# Side-chain replacements in a minibinder against MraZ

Target, the transcriptional regulator MraZ of Syntrophotalea carbinolica: MRFKGEFFNAIDAKGRASIPAKFRETLSSVYGDERLIVTQSDGGLAAYPYQEWHKMLERVEALPSNDLKEAINLAIISPAVECSFDKQGRIQLPKAQRCYAGLESEIREIVVVGAIDKIMIWNRTKHIERREQAEAFLRAQSQELKNLGF

Starting minibinder, 72 residues: SYFEIFSFLISFGFLNEDVLFALFKLLKNEGVNLEEFLREFFKGRPYKFELYMKEVRKFLAREAAEARRRGQ

The predicted pose of the binder on its target:
């Protein structure tokens, strides 16, 4: 697993997101390339190493439906932006992506999550809420089974 | 297989509503029952099954509304 871990990091007023040094090390040591392709994904932002992005593009081209390919292109590929690290280990997120991910204006808290072949960037509050909802669902499912006597 | 396509879209975080609806339309046009597809794919994972079934219900509602508009 190349990227792993969950890090509570910051985004500044100009939209520069701090990426964990461990993930930058992984980019250098595993991929030999610190470029990230960042795009809108699943209510947050997904940052791909350059090599993983191009693997994804090849698979999209092979999909059997032009409508599906067009939807992916409009939703994921077209909004994608290449980002590089500054001296402080931050990447500049474009305004449209920040709007999409709920990282506008006064928002300073992000969660940066390793997801194997990519890095996810989440609004901290939304990420915590999503985790709590998943936990509540699992508790309710387990309780229902116990209540039925199975 | 359609399971492989869905697995690919999930692994790359393509949960965007438009992408999901394009996939659901593909499956429906190929005669695949969406609920049965999701129930089998997410067997043993009821949280994920319900999450995607919410999207299936949105898709079907949108399709029904469009069919009503075209029928006029």
């Amino acid at each position: 697993m190349r990227f792993k871990g969950e890090f509570f990091n910051a985004i500044d007023a100009k939209g520069r997101a701090s990426i964990p040094a461990k993930f930058r090390e992984t980019l250098s040591s595993v991929y030999g390339d610190e470029r990230l392709i960042v795009t809108q994904s699943d209510g947050g932002l997904a940052a791909y190493p350059y090599q993983e992005w191009h693997k994804m593009l090849e698979r999209v081209e092979a999909l059997p439906s032009n409508d599906l390919k067009e939807a992916i292109n409009l939703a994921i590929i077209s909004p994608a932006v290449e980002c590089s690290f500054d001296k402080q280990g931050r990447i500049q997120l474009p305004k449209a992506q920040r709007c999409y991910a709920g990282l506008e204006s006064e928002i300073r808290e992000i969660v940066v999550v390793g997801a194997i072949d990519k890095i996810m960037i989440w609004n901290r509050t939304k990420h915590i809420e999503r985790r709590e909802q998943a936990e509540a669902f699992l508790r309710a499912q387990s309780q229902e089974l116990k209540n039925l006597g199975f | 297989s359609y399971f492989e396509i869905f697995s690919f879209l999930i692994s790359f975080g393509f949960l965007n509503e438009d992408v999901l609806f394009a996939l659901f339309k593909l499956l429906k046009n190929e005669g695949v029952n969406l609920e049965e597809f999701l129930r089998e794919f997410f067997k043993g994972r009821p949280y994920k099954f319900e999450l995607y079934m919410k999207e299936v219900r949105k898709f079907l509602a949108r399709e029904a509304a469009e069919a009503r508009r075209r029928g006029q």

The site is largely helical and nonpolar. Binder helix 1 lies against target M56, R59, V60, L63 and P64, with backbone hydrogen bonds to target S41, Y48 and K118. Helix 2 covers target S65, L68, A71 and I72, and helix 4 meets the target helix bearing F137.

All structures and outcomes here are computed predictions, not assay results. Each mutant is compared with the baseline, the best design up to that point.

## V19M

The predicted affinity of V19M is severely compromised. Binder V19 in helix 2 sits against target A71 and I72. The mutant cannot be placed reliably on the target, so its contacts are unknown; methionine may be too long for the space that valine fills.

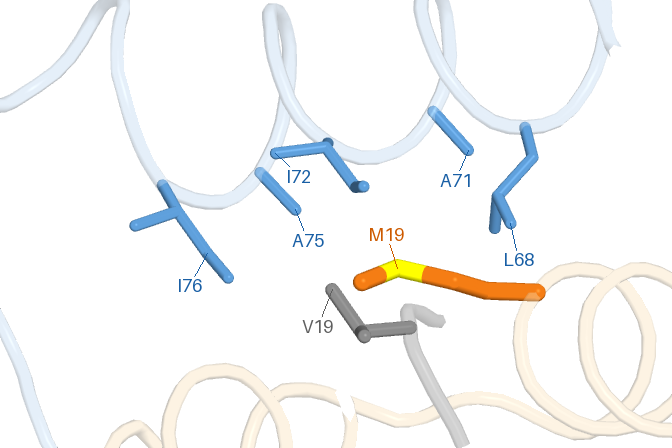
V19M near target A71 and I72, with the old side chain gray, the new one orange and target residues blue. Each close-up shows one of several predicted models, with close polar atoms joined by dashes; a bond that most other predictions lack is treated as absent in the text.

## Y47F

Modelled engagement of the target is essentially unchanged by Y47F, which is not retained. Without its hydroxyl, this helix 4 ring still meets target F137 but leaves A134, and binder P46 loses contact with F137. The hydroxyl appears dispensable.

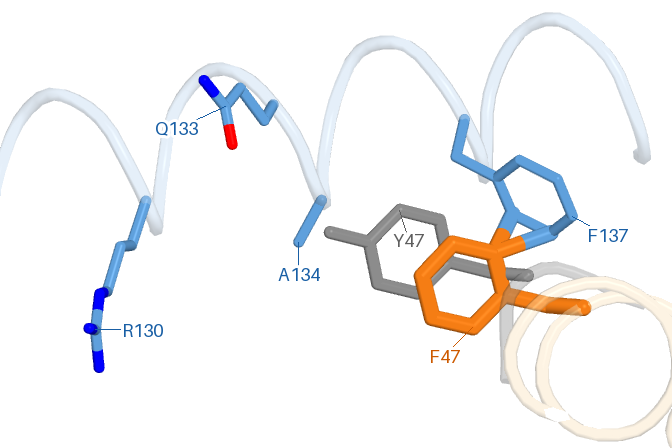
Y47F beside target R130, Q133, A134 and F137.

## F12I/G13A

According to the prediction, F12I/G13A makes the binder far better at holding the target, and it becomes the baseline. At the end of helix 1, I12 keeps target M56, exchanges Y48 for I72, and moves its backbone hydrogen bonding from target Y48 and K118 to S41. Binder G13 previously bonded to S41; A13 only grazes target S41, D42 and I76.

Nearby, binder F14 leaves target M56, I72 and I76 for D42, while binder L9 gains target I72 and binder A22 gains target D67. A smaller branched residue and a helix-favoring alanine may reseat this segment, but neither can be credited separately.

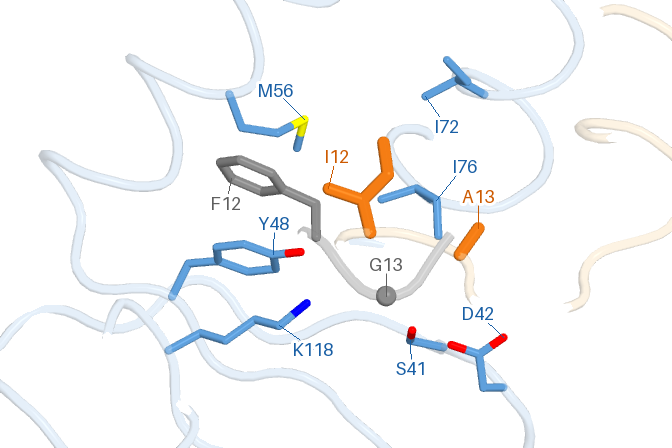
F12I/G13A among target S41, D42, Y48, M56, I72, I76 and K118.

## Y47I

In short, Y47I is expected to leave binding about the same, and the baseline stands. Isoleucine keeps target F137 and adds L138, while binder F8, I12 and A22 lose target L63, I72 and D67, respectively. An aliphatic group seems to serve here as well as a ring.

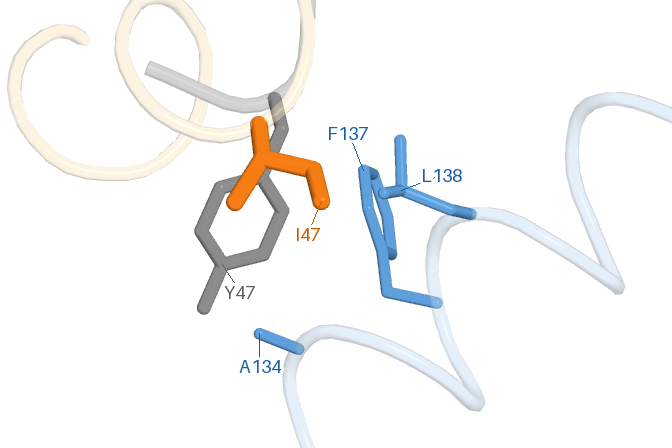
Y47I beside target A134, F137 and L138.

## S11A

Predicted affinity is effectively unaltered by S11A, so serine stays. This helix 1 position bonds to target K118 through its backbone both before and after, which probably explains why the hydroxyl is expendable.

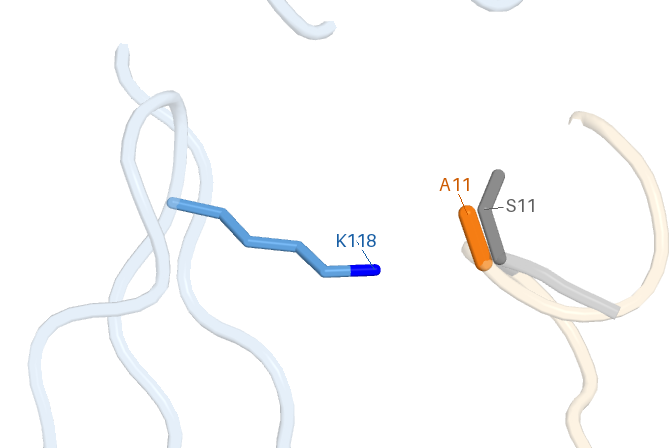
S11A next to target K118.

## L26S

Computed engagement wanes sharply with L26S. Binder L26 in helix 2 rests on target S65, whereas serine scarcely reaches it. Binder L9 also loses target L68, and binder A22 loses target D67. A short polar group probably cannot cover this target loop as leucine does.

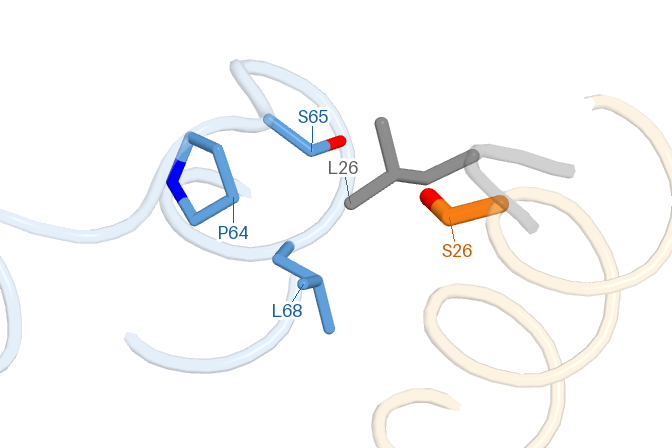
L26S near target P64, S65 and L68.

## F8W/K25A

The prediction is that F8W/K25A weakens the binder's hold. Tryptophan meets the same target residues as phenylalanine, M56, R59, V60 and L63, while A25 gives up lysine's marginal contact with target D67. Binder I5 loses target L63 and P64, and binder I12 shifts from target I72 to I76. The larger ring may displace helix 1, although its effect is not separated from that of K25A.

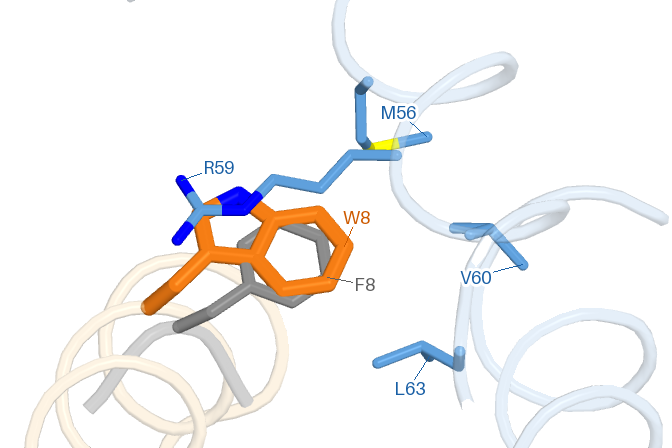
F8W against target M56, R59, V60 and L63.

## I5F

Put briefly, I5F is predicted to bind worse. Phenylalanine retains this helix 1 position's contacts with target L63 and P64; binder P46 gains target Q141 and binder A22 loses target D67. These changes do not clearly explain the decline, though a rigid ring may fit the target loop less well.

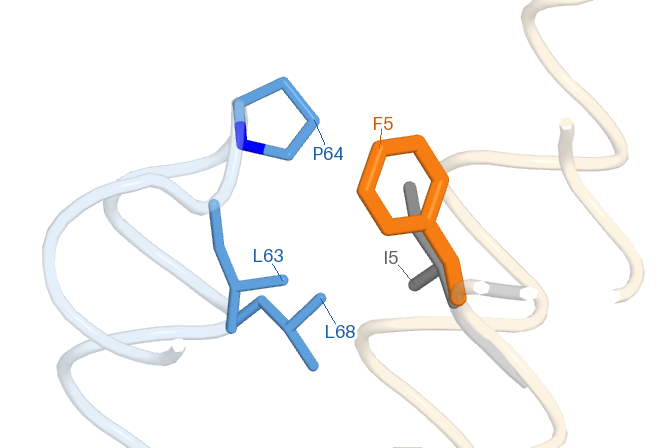
I5F near target L63, P64 and L68.

## I12L

The computed affinity of I12L is about that of the baseline, which keeps isoleucine. Leucine preserves the backbone bond to target S41 and the contacts with M56 and I72, suggesting that either isomer fits. Binder F14 and A22 lose their packing with target D42 and D67, respectively, at no evident cost.

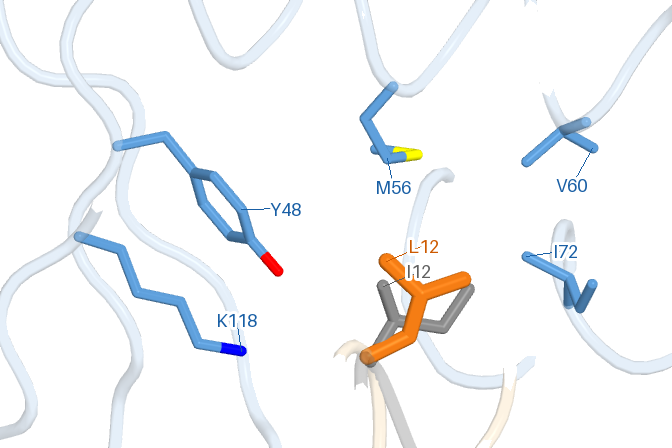
I12L among target Y48, M56, V60, I72 and K118.

## I5L

Predicted engagement persists at about the same level with I5L, which is not adopted. Leucine only brushes target L63 and leaves P64, while binder P46 gains target Q141. Together with I5F, this suggests that avoiding bulk at position 5 matters more than close contact.

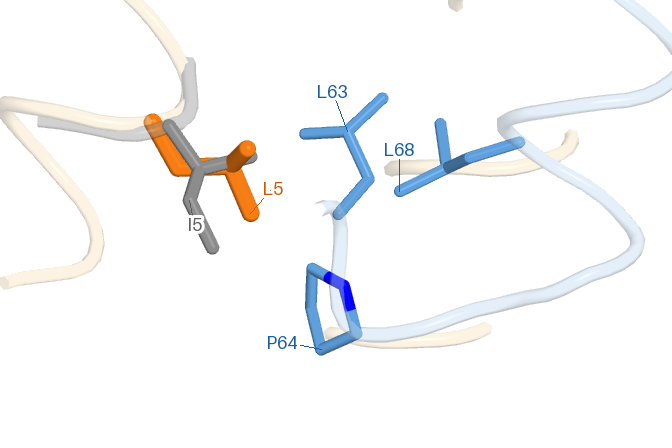
I5L near target L63, P64 and L68.

## L26K

According to the prediction, L26K leaves the binder far worse at holding the target. Lysine keeps target S65 and adds P64, so lost contact is not the explanation. As serine also fares badly, the position probably needs nonpolar character as well as reach.

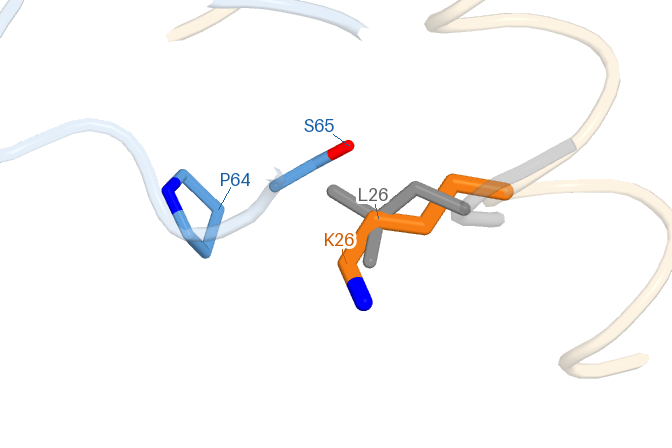
L26K beside target P64 and S65.

## I10T

For I10T, the expectation is weaker binding. Neither residue makes a lasting target contact, and the loss between binder A22 and target D67 also occurs in neutral mutants. The contacts do not explain the result; threonine may destabilize helix 1 or its packing within the binder.

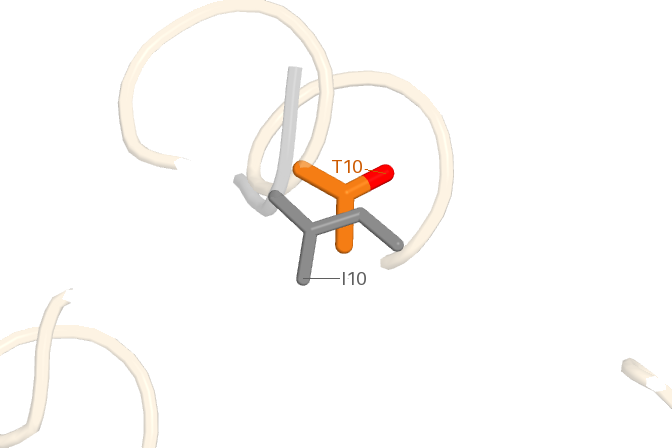
I10T, with no target residue close enough to be drawn.

## F14G

Predicted affinity improves with F14G, which joins F12I/G13A in the baseline. Binder F14, in the loop after helix 1, lies against target D42 and bonds to it through the backbone; glycine makes only glancing contact. However, binder A13 now settles on target I76, and binder P46 on target F137 and Q141. Removing the ring and freeing the backbone may let other positions seat more closely.

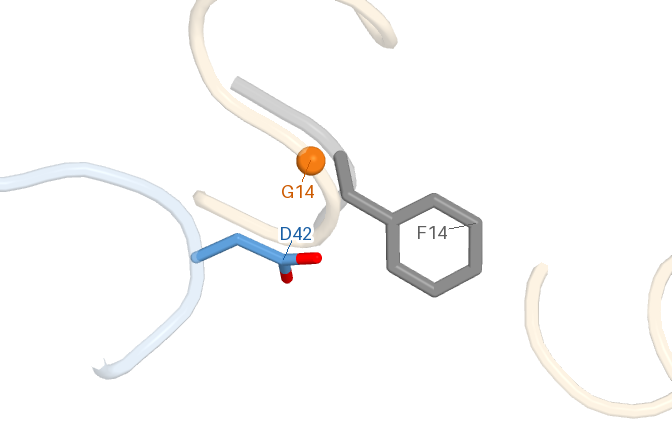
F14G next to target D42.

## L9Y

Modelled engagement falls steeply with L9Y. Binder L9 in helix 1 contacts target L68 and I72. Tyrosine keeps both and adds L63, but binder I5 loses target L63 and P64. A large ring with a polar tip plausibly crowds this aliphatic patch and lifts the neighboring turn.

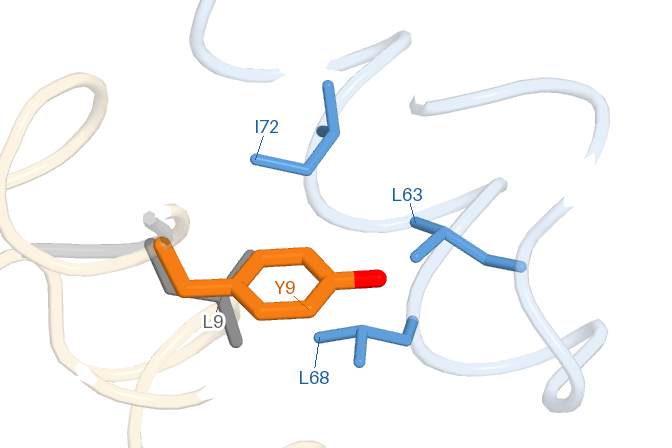
L9Y among target L63, L68 and I72.

## F8M/D18Y

The binder is predicted to hold the target less well with F8M/D18Y. Methionine keeps target R59, V60 and L63 but loses M56. In helix 2, Y18 meets target L74, whereas D18 only skimmed A71. Binder I12 moves from target I72 to I76. Reduced coverage of M56 may contribute, but either replacement could be responsible.

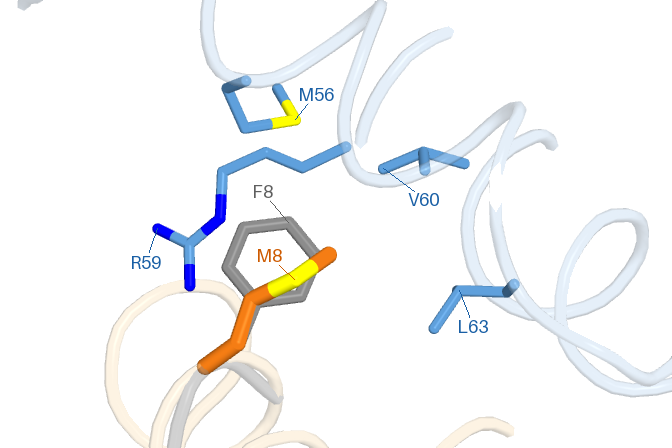
F8M near target M56, R59, V60 and L63.

## L15F/L23Y

In brief, little change in binding is expected from L15F/L23Y, and neither replacement is kept. Binder loop position 15 still bonds to target D42 through its backbone, and position 23 in helix 2 still rests on target L68. Both seem to have room for a ring, unless opposing effects cancel.

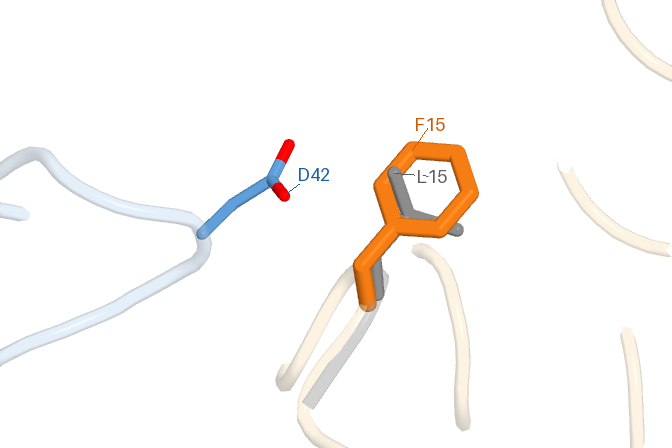
L15F next to target D42.

## L9V

Computed affinity is improved by L9V, which is carried forward. Valine keeps target L68 and I72 and adds L63, while binder L26 gains contact with target P64 and S65. Tyrosine also reaches L63, so the benefit more likely comes from a compact side chain letting the binder approach the target loop.

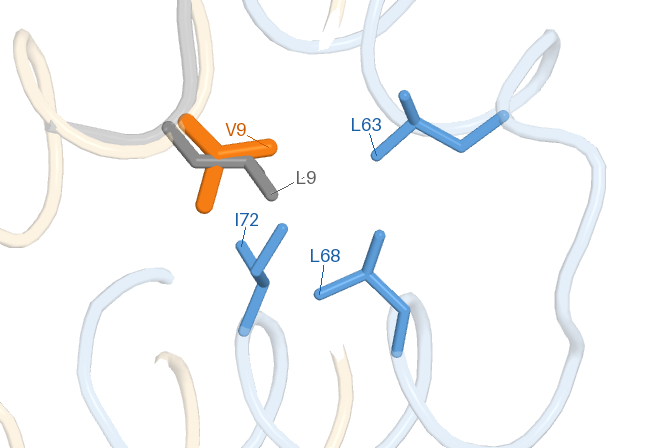
L9V among target L63, L68 and I72.

## L9V/F12I/G13A/F14G and the preferences of the site

The best design overall, predicted to bind far better than the start: SYFEIFSFVISIAGLNEDVLFALFKLLKNEGVNLEEFLREFFKGRPYKFELYMKEVRKFLAREAAEARRRGQ

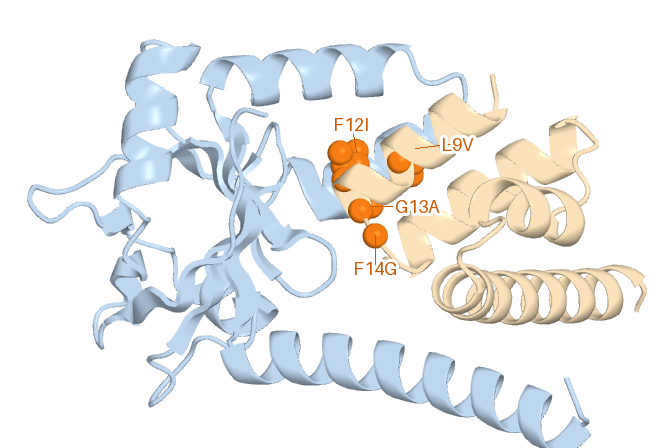
The final complex, with the target pale blue, the binder pale orange and side chains that differ from the start as orange spheres.

The predictions favor a compact, nonpolar helix 1 face against target M56, V60, L63, L68, I72 and I76. On the binder, this means isoleucine or leucine at 5 and 12, valine at 9, and alanine at 13 (tested only with F12I), followed by glycine at 14. Phenylalanine remains the choice at 8, although its alternatives appear only in double mutants.

In helix 2, the predictions favor valine at 19 against target A71 and I72, and leucine at 26 over target P64 and S65. Binder positions 11 and 15, which bond through the backbone, tolerate the replacements tried, as does 23. Position 47 accepts an aromatic or aliphatic partner for target F137.

The predictions argue against aromatic bulk at binder positions 5 and 9, methionine at 19, threonine at 10, and polar or charged side chains at 26.